Reshaping a helical minibinder against a Verrucomicrobiota monooxygenase

The surface covered by the binder was a largely helical face of a monooxygenase from Verrucomicrobiota, with nonpolar side chains in the middle and many acidic ones around the rim. A 65-residue minibinder lay across it, making contact through two helices. Every structure and binding effect described here came from computation, not from experiment.

Target sequence: MKDRLSKLNVLVVRYKYDLREDNDIIELSKNEEMLKIWSTIPGLGVKFALANPDENEYGGVYLFEDDESLEAFLASPLLKEWGEHPDVSELTFRKYQVLPDFTLKTIKPNYISGDFINDLAPKS

Starting binder sequence: SVEEKMKEVMKEFKEILKELEKVLEKLKKDPDNEELKAMAQEYHAMLIHLTFEYARLIRERRRNQ

Computed backbone of the complex, before any changes:
């Protein structure tokens, strides 16, 4: 686990999205086929999709298996399309490393079931 | 109608996704192929564009209710 955590390349994405109270992102999140766009991004193991509807702010915490796959994502035309969308503003990206010792000491196994912690990093 | 347009967007999305999956399968066998990498990235750009179009149609449908 510690070795897998130290290899994680974390990307934090944040943007404003002009949504009405109907929250089209919430309906999109239930569309299993459209979610496959994320599972097909090379090297992306998991996306923690984030919402703050009170601020019209959305984003995610992306865990990439290596720096090469994260940098390929950052250079991709997908991000250009995303940033040029008229309803999207303030799109920002920040890269972080995981601190494995700190992270492991904060885990509470009694509240985590299955293989969640063991599968945070993508499997090849 | 809005519903018909949404079905058309989903149909196109599924078609592009199938082509992307074919490219990704080819990349497993030829991982340094820059042309295949560029194709996959272009397909992802097309897919996110269709996701935003679908979102616009969801809003339009709500306005018509």
């Amino acid at each position: 686990m510690k070795d897998r955590l130290s290899k994680l390349n974390v990307l934090v994405v944040r943007y404003k999205y002009d949504l009405r109270e109907d929250n089209d992102i919430i309906e999109l999140s239930k569309n299993e086929e459209m979610l496959k766009i994320w599972s097909t991004i090379p090297g992306l193991g998991v996306k923690f999709a984030l919402a703050n509807p009170d601020e019209n702010e959305y984003g995610g915490v992306y865990l990439f298996e290596d720096d090469e796959s994260l940098e390929a994502f950052l250079a991709s035309p997908l991000l250009k399309e995303w940033g040029e969308h008229p309803d999207v503003s303030e799109l920002t990206f920040r890269k972080y490393q995981v601190l494995p010792d700190f992270t492991l000491k904060t885990i509470k196994p009694n509240y985590i079931s299955g293989d969640f912690i063991n599968d945070l990093a993508p499997k090849s | 109608s809005v519903e018909e347009k949404m079905k058309e967007v989903m149909k196109e999305f599924k078609e592009i996704l199938k082509e992307l999956e074919k490219v990704l399968e080819k990349l497993k066998k030829d991982p340094d192929n820059e042309e295949l990498k560029a194709m996959a990235q272009e397909y992802h750009a097309m897919l996110i564009h269709l996701t935003f179009e679908y979102a616009r149609l969801i809003r339009e449908r709500r306005r018509n209710q």

Each mutant carried one or more substitutions in the binder and was compared with the parent sequence, meaning the best design up to that point.

Ala55Glu, in the second helix, was predicted to be beneficial. The alanine had rested against target Asp24. The longer glutamate reached target Tyr17 and Leu28 and formed a salt bridge with target Arg20. These gains probably outweighed the cost of placing a negative charge near Asp24. This mutant became the parent sequence.

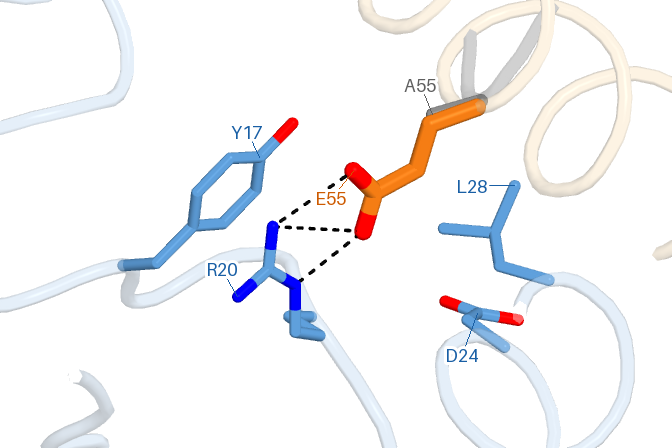
Ala55Glu beside target Tyr17, Arg20, Asp24 and Leu28, with the old side chain in gray, the new one in orange and target residues in blue. These views use one predicted model apiece and draw its polar contacts as dashes; the text counts only contacts that most of the models share.

Leu17Ile, Leu47Phe and Phe52Tyr together were predicted to be strongly deleterious. In the parent, binder Leu17 lay against target Lys36, binder Leu47 against target Ile37, and binder Phe52 against target Glu81, Trp82 and His85. The mutant could not be placed reliably on the target, so it offered no new contacts to inspect and no way to single out a cause.

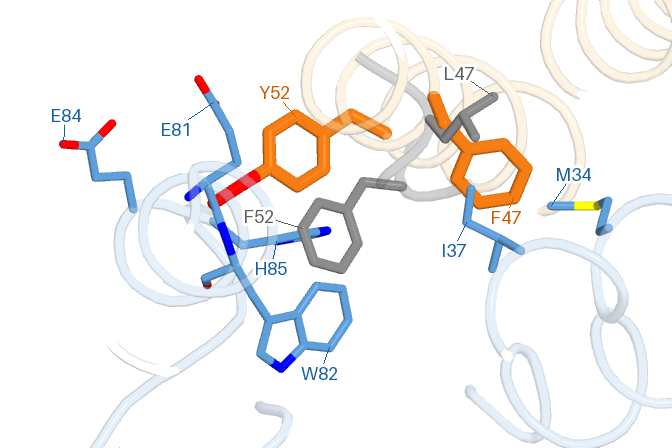
Phe52Tyr and Leu47Phe with target Met34, Ile37, Glu81, Trp82, Glu84 and His85.

A mutant with Met10Gln, Lys14Glu and Glu15Ala, all in the first helix, was expected to be a stronger binder. Binder Met10 had touched target Asn31 and Met34, whereas glutamine hydrogen-bonded to Asn31, a natural pairing of two amides. Binder Glu14 stayed against target Glu33 despite their like charges, and position 15 had no lasting target contact before or after. The hydrogen bond was a plausible contributor, though it was not tested alone. All three substitutions were carried forward.

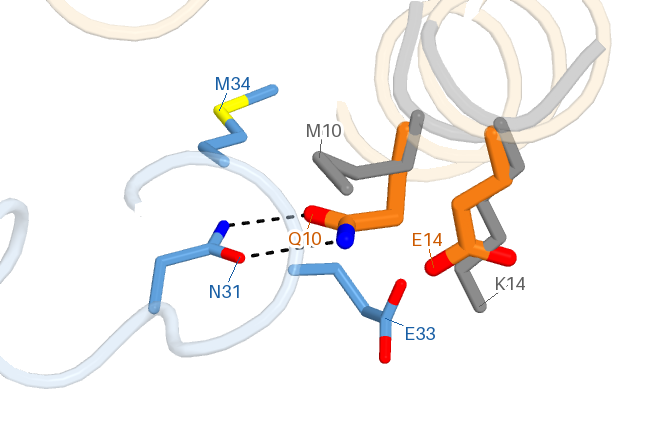
Met10Gln and Lys14Glu with target Asn31, Glu33 and Met34.

For His44Thr, Ile48Val and Glu55Asp, the predicted effect was strongly negative. Binder His44 had hydrogen-bonded to the side chain and backbone of target Thr40 while touching Ile41 and Leu78. Binder Ile48 had nestled among target Ile37, Trp38, Leu78 and Glu81. All three replacements were smaller and may have fallen short of their partners, including target Arg20 in the case of Asp55, but the modelled complex was too uncertain to confirm this.

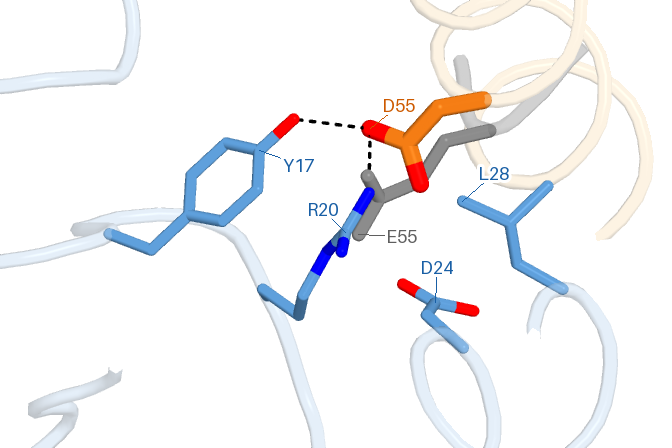
Glu55Asp with target Tyr17, Arg20, Asp24 and Leu28.

Combining Phe13Asn, Glu42Lys and Phe52Tyr was predicted to impair binding severely. Binder Phe13 had covered target Glu33 and Met34, while binder Glu42 only grazed target Pro77. Asparagine removed a broad nonpolar surface and tyrosine added a hydroxyl to the ring beside target Trp82. Either might have been costly, but no dependable binding arrangement emerged.

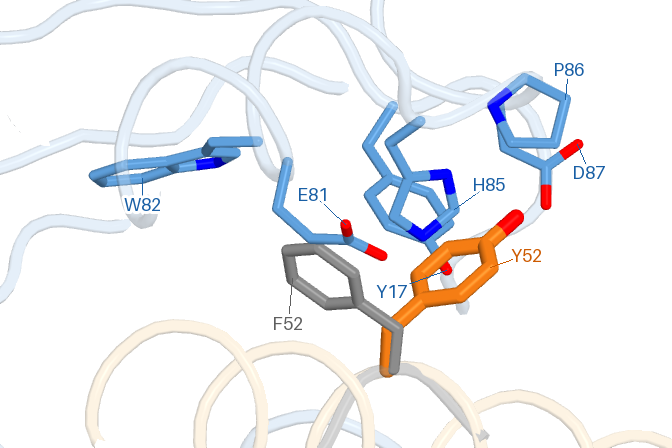
Phe52Tyr, with the mutant laid onto the earlier design's pose, near target Tyr17, Glu81, Trp82, His85, Pro86 and Asp87.

The mutant bearing Leu47Val, Ile48Lys and Glu55Leu was expected to be a much weaker binder. Valine shortened the side chain facing target Ile37, lysine brought a charge to the mostly nonpolar patch around target Trp38 and Leu78, and leucine could not form the salt bridge with target Arg20. These were only chemical suspicions, because the mutant's position on the target was unresolved.

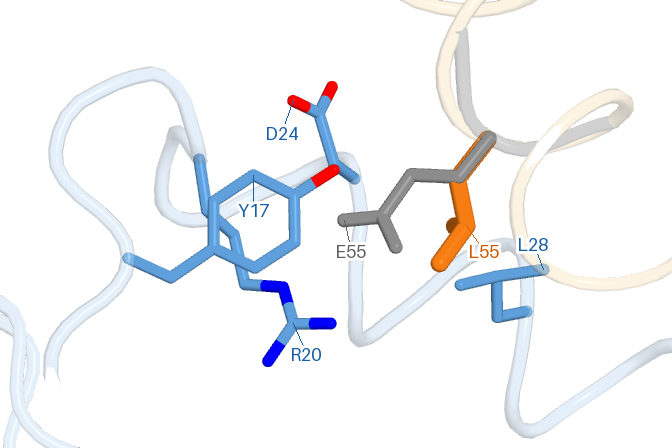
Glu55Leu, with the mutant superimposed on the earlier design's pose, near target Tyr17, Arg20, Asp24 and Leu28.

Gln10Met, His44Gln and Ile48Leu were jointly predicted to be deleterious. Binder Met10 gave up the hydrogen bond to target Asn31 for looser, nonspecific contact with Asn31, Glu33 and Met34. Binder Gln44 preserved the hydrogen bonds to target Thr40 but no longer touched Leu78. Binder Leu48 left target Ile37 and Trp38 and met Trp82. The cost could have come from any of these positions, and the parent sequence was retained.

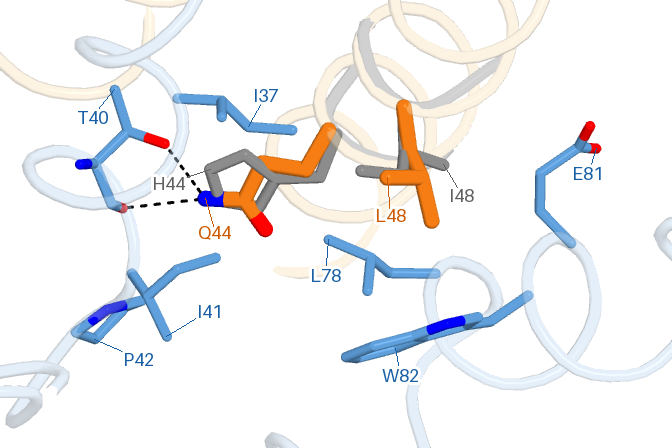
His44Gln and Ile48Leu with target Ile37, Thr40, Ile41, Pro42, Leu78, Glu81 and Trp82.

With Phe13Leu, Leu20Val and His44Arg, the predicted effect was sharply negative. Binder Leu20 and His44 had both met target Thr40, so this mutant altered two of its partners while also shrinking the side chain over target Met34. A long, charged arginine may have fitted poorly where the compact histidine ring had been, although there was no trustworthy complex in which to check.

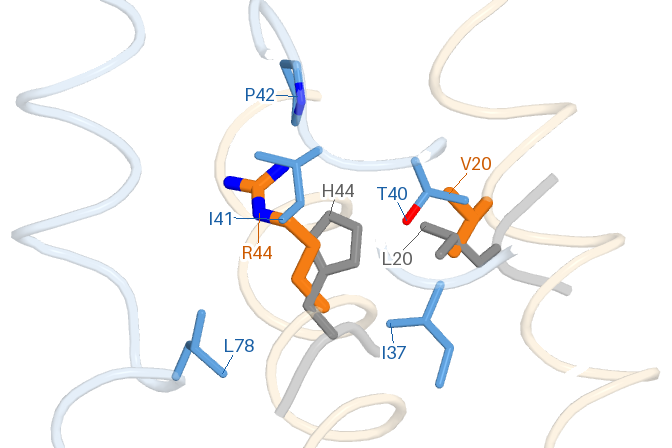
His44Arg and Leu20Val with target Ile37, Thr40, Ile41, Pro42 and Leu78.

Thr51Gln alone was predicted to be neutral. The threonine had only brushed target Leu28 and Met34, and the longer glutamine settled against Leu28 and Ile37. Binder Gln41 and His44 gained hydrogen bonds to the backbone of target Ala72 and Ile37, respectively, while binder Phe52 lost touch with target Glu81. Added contacts thus did not guarantee a better prediction, and the parent sequence stayed unchanged.

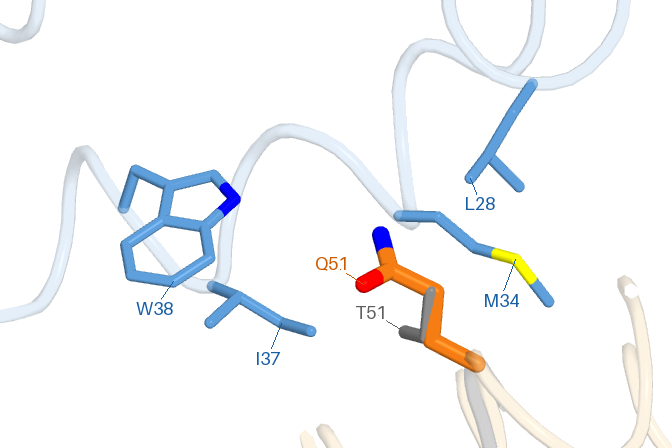
Thr51Gln with target Leu28, Met34, Ile37 and Trp38.

Leu47Met, Ile48Met and Thr51Gln together were predicted to improve binding. Binder Met47 kept the contact with target Ile37. Binder Met48 retained target Ile37, Leu78 and Glu81 and exchanged Trp38 for Trp82. Binder Gln51 now hydrogen-bonded to the backbone of target Met34, and binder Phe52 reached target Tyr17. Methionine is nonpolar, unbranched and flexible, which may have suited this uneven patch. Since Thr51Gln had made little difference alone, the gain probably depended on one or both methionines, perhaps acting with the glutamine. This mutant became the parent sequence.

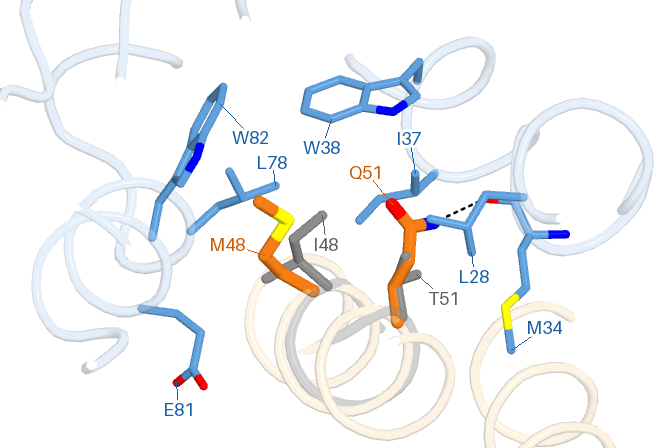
Ile48Met and Thr51Gln with target Leu28, Met34, Ile37, Trp38, Leu78, Glu81 and Trp82.

The single substitution Tyr54Met was predicted to be highly deleterious. The binder's tyrosine had leaned on target Met34, and with methionine the binder found no convincing placement. That modest contact did not explain so large an effect. The ring may also have supported neighbouring binder side chains.

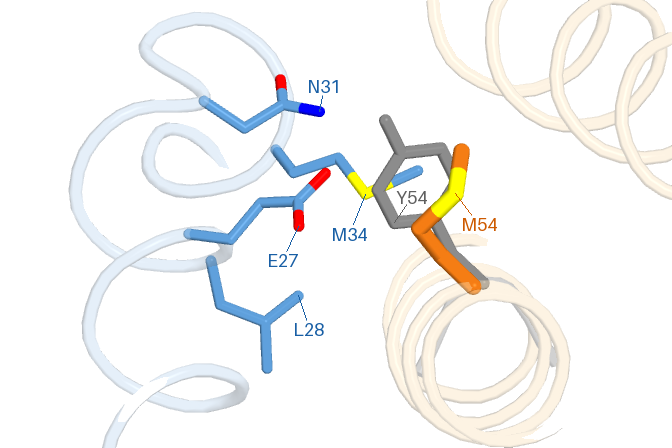
Tyr54Met, with the mutant laid onto the earlier design's pose, near target Glu27, Leu28, Asn31 and Met34.

Phe13Tyr, Tyr54Gln and Ile58Val gave what was expected to be a weaker binder. Binder Tyr13 added hydrogen bonds to the backbone of target Glu33, Met34 and Ile37, and binder Gln54 still touched Met34. Binder Val58 kept target Glu27 but lost Asp24 and Leu28, consistent with its shorter reach. The predicted loss was milder than with Tyr54Met, so an aromatic ring at position 54 was not indispensable for docking, at least alongside these other changes.

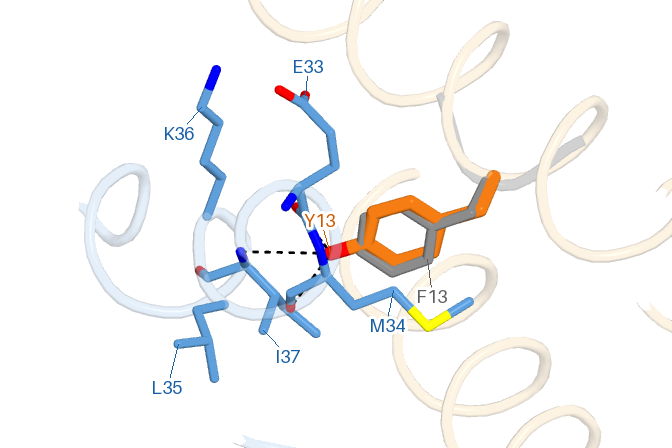
Phe13Tyr with target Glu33, Met34, Leu35, Lys36 and Ile37.

The predicted effect of Lys37His, Ala45Ile and Phe52Tyr was strongly negative. Binder position 37 lost a marginal contact with target Glu68, while binder Ile45 kept target Pro77 and added Glu81. Binder Tyr52 remained against target Trp82 and His85 but lost Tyr17 and Val88, and binder His49 lost its packing against target Glu81. All three mutants containing Phe52Tyr had fared very poorly, suggesting that the site accommodated the hydroxyl badly, although this substitution was never isolated.

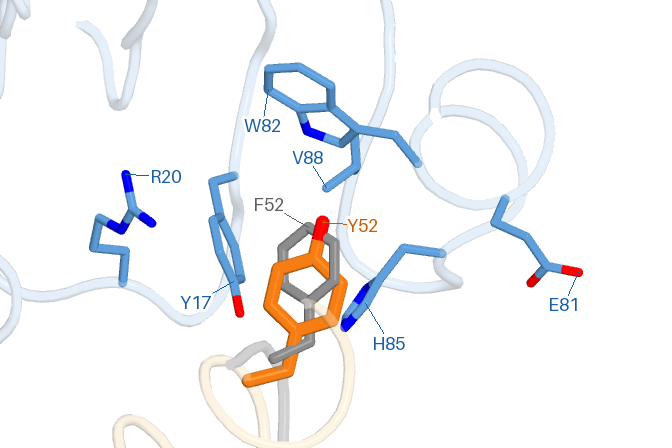
Phe52Tyr with target Tyr17, Arg20, Glu81, Trp82, His85 and Val88.

Tyr54Val on its own was predicted to impair binding greatly. A short, branched side chain that is less favourable in helices replaced the ring beside target Met34, and no reliable complex was obtained. As with methionine, a nonpolar side chain was not enough to stand in for tyrosine, for reasons the contacts left open.

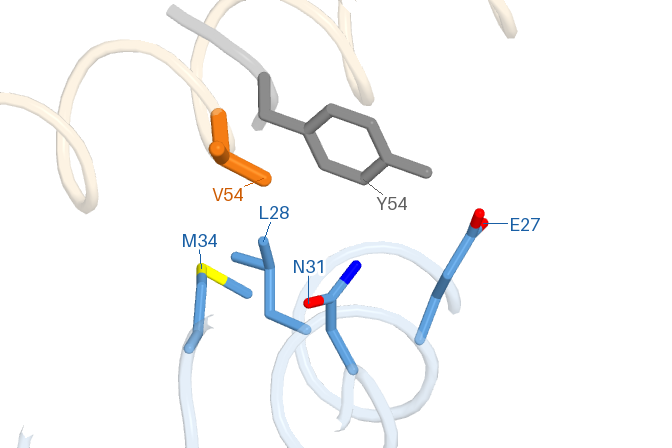
Tyr54Val with target Glu27, Leu28, Asn31 and Met34.

The His44Asn mutant was expected to be a far weaker binder. In the parent, the binder's histidine touched target Ile37, Thr40, Ile41 and Leu78 while hydrogen-bonding to Thr40. Asparagine can mimic some of histidine's hydrogen bonding but offers less surface, and this mutant's placement was uncertain. The result suggested that the shape of the ring mattered as well as its polarity.

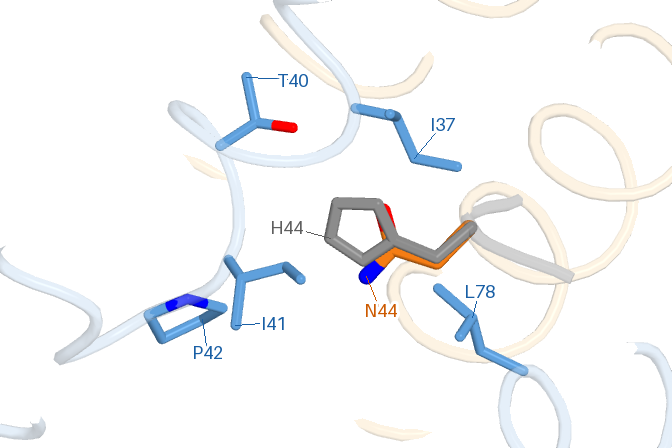
His44Asn, with the mutant superimposed on the earlier design's pose, near target Ile37, Thr40, Ile41, Pro42 and Leu78.

His44Ser was predicted to be strongly deleterious. The small serine touched only target Leu78, giving up the hydrogen bonds to Thr40 and the contacts with Ile37 and Ile41. Binder Met48 also shifted from target Trp82 to Trp38, and binder Phe52 lost target Val88. Taken with the glutamine mutant, which had kept the hydrogen bonds and declined less, this suggested that histidine served both to bond with Thr40 and to fill the space beside it.

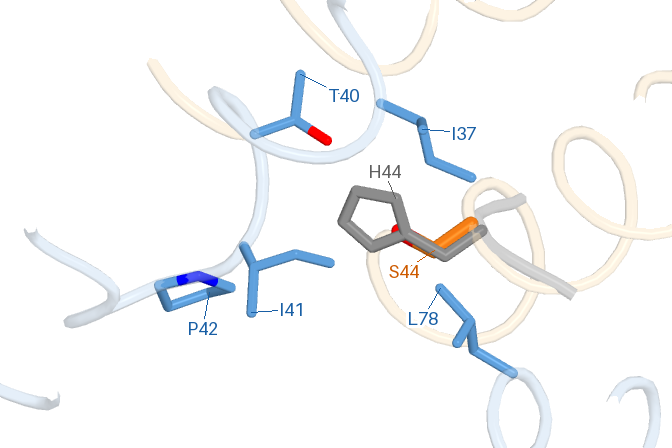
His44Ser with target Ile37, Thr40, Ile41, Pro42 and Leu78.

For Glu55Ala, which restored the starting residue, the predicted effect was negative. Alanine returned to target Asp24 and lost Tyr17, Leu28 and the salt bridge with Arg20. Binder Arg59 and Arg62 formed new salt bridges with target Asp24 and Glu27, respectively, although Arg62 lost its bridge to Glu21. This rearrangement apparently did not compensate, so glutamate was preferred over alanine in two different backgrounds and was kept.

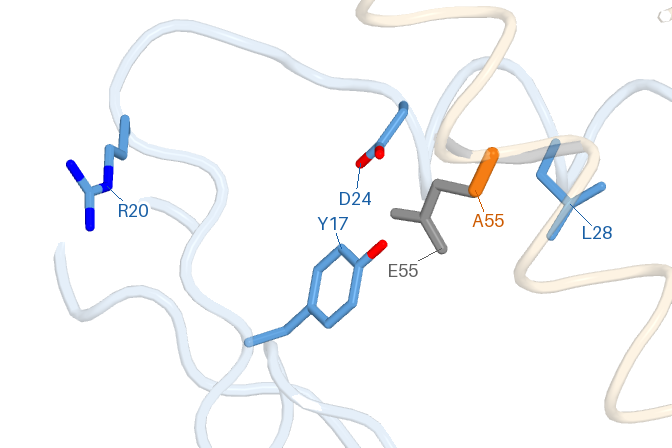
Glu55Ala with target Tyr17, Arg20, Asp24 and Leu28.

The best design overall carried Met10Gln, Lys14Glu, Glu15Ala, Leu47Met, Ile48Met, Thr51Gln and Ala55Glu. It was expected to be a much stronger binder than the starting design, and its interface was modelled with confidence.

Final binder sequence: SVEEKMKEVQKEFEAILKELEKVLEKLKKDPDNEELKAMAQEYHAMMMHLQFEYERLIRERRRNQ

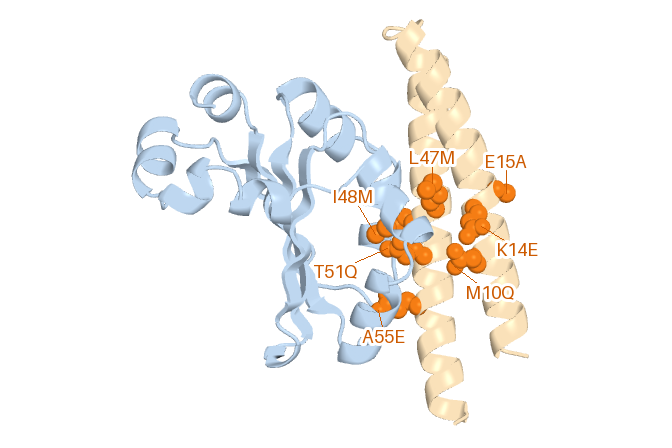
The whole final complex, with the target in pale blue, the binder in pale orange and side chains that differ from the start as orange spheres.

The predictions favoured a binder whose second helix carried most of the interface. The clearest preferences, each supported by single substitutions, were histidine at position 44 against target Thr40, tyrosine at 54 beside target Met34, and glutamate at 55 reaching target Arg20. With less certainty, they favoured phenylalanine at 52 against target Trp82 and His85, and flexible nonpolar side chains at 47 and 48 over target Ile37 and Leu78, accompanied by glutamine at 51. The best design also kept Gln10 near target Asn31, Phe13 over Met34 and Ile58 against Leu28, with arginines at 59, 61 and 62 facing the acidic rim, though none of these was tested alone.

The predictions argued against shrinking binder His44, replacing Tyr54 with methionine or valine, and returning Glu55 to alanine. Tyrosine at 52 and lysine at 48 were also best avoided, with the caution that both appeared only alongside other substitutions.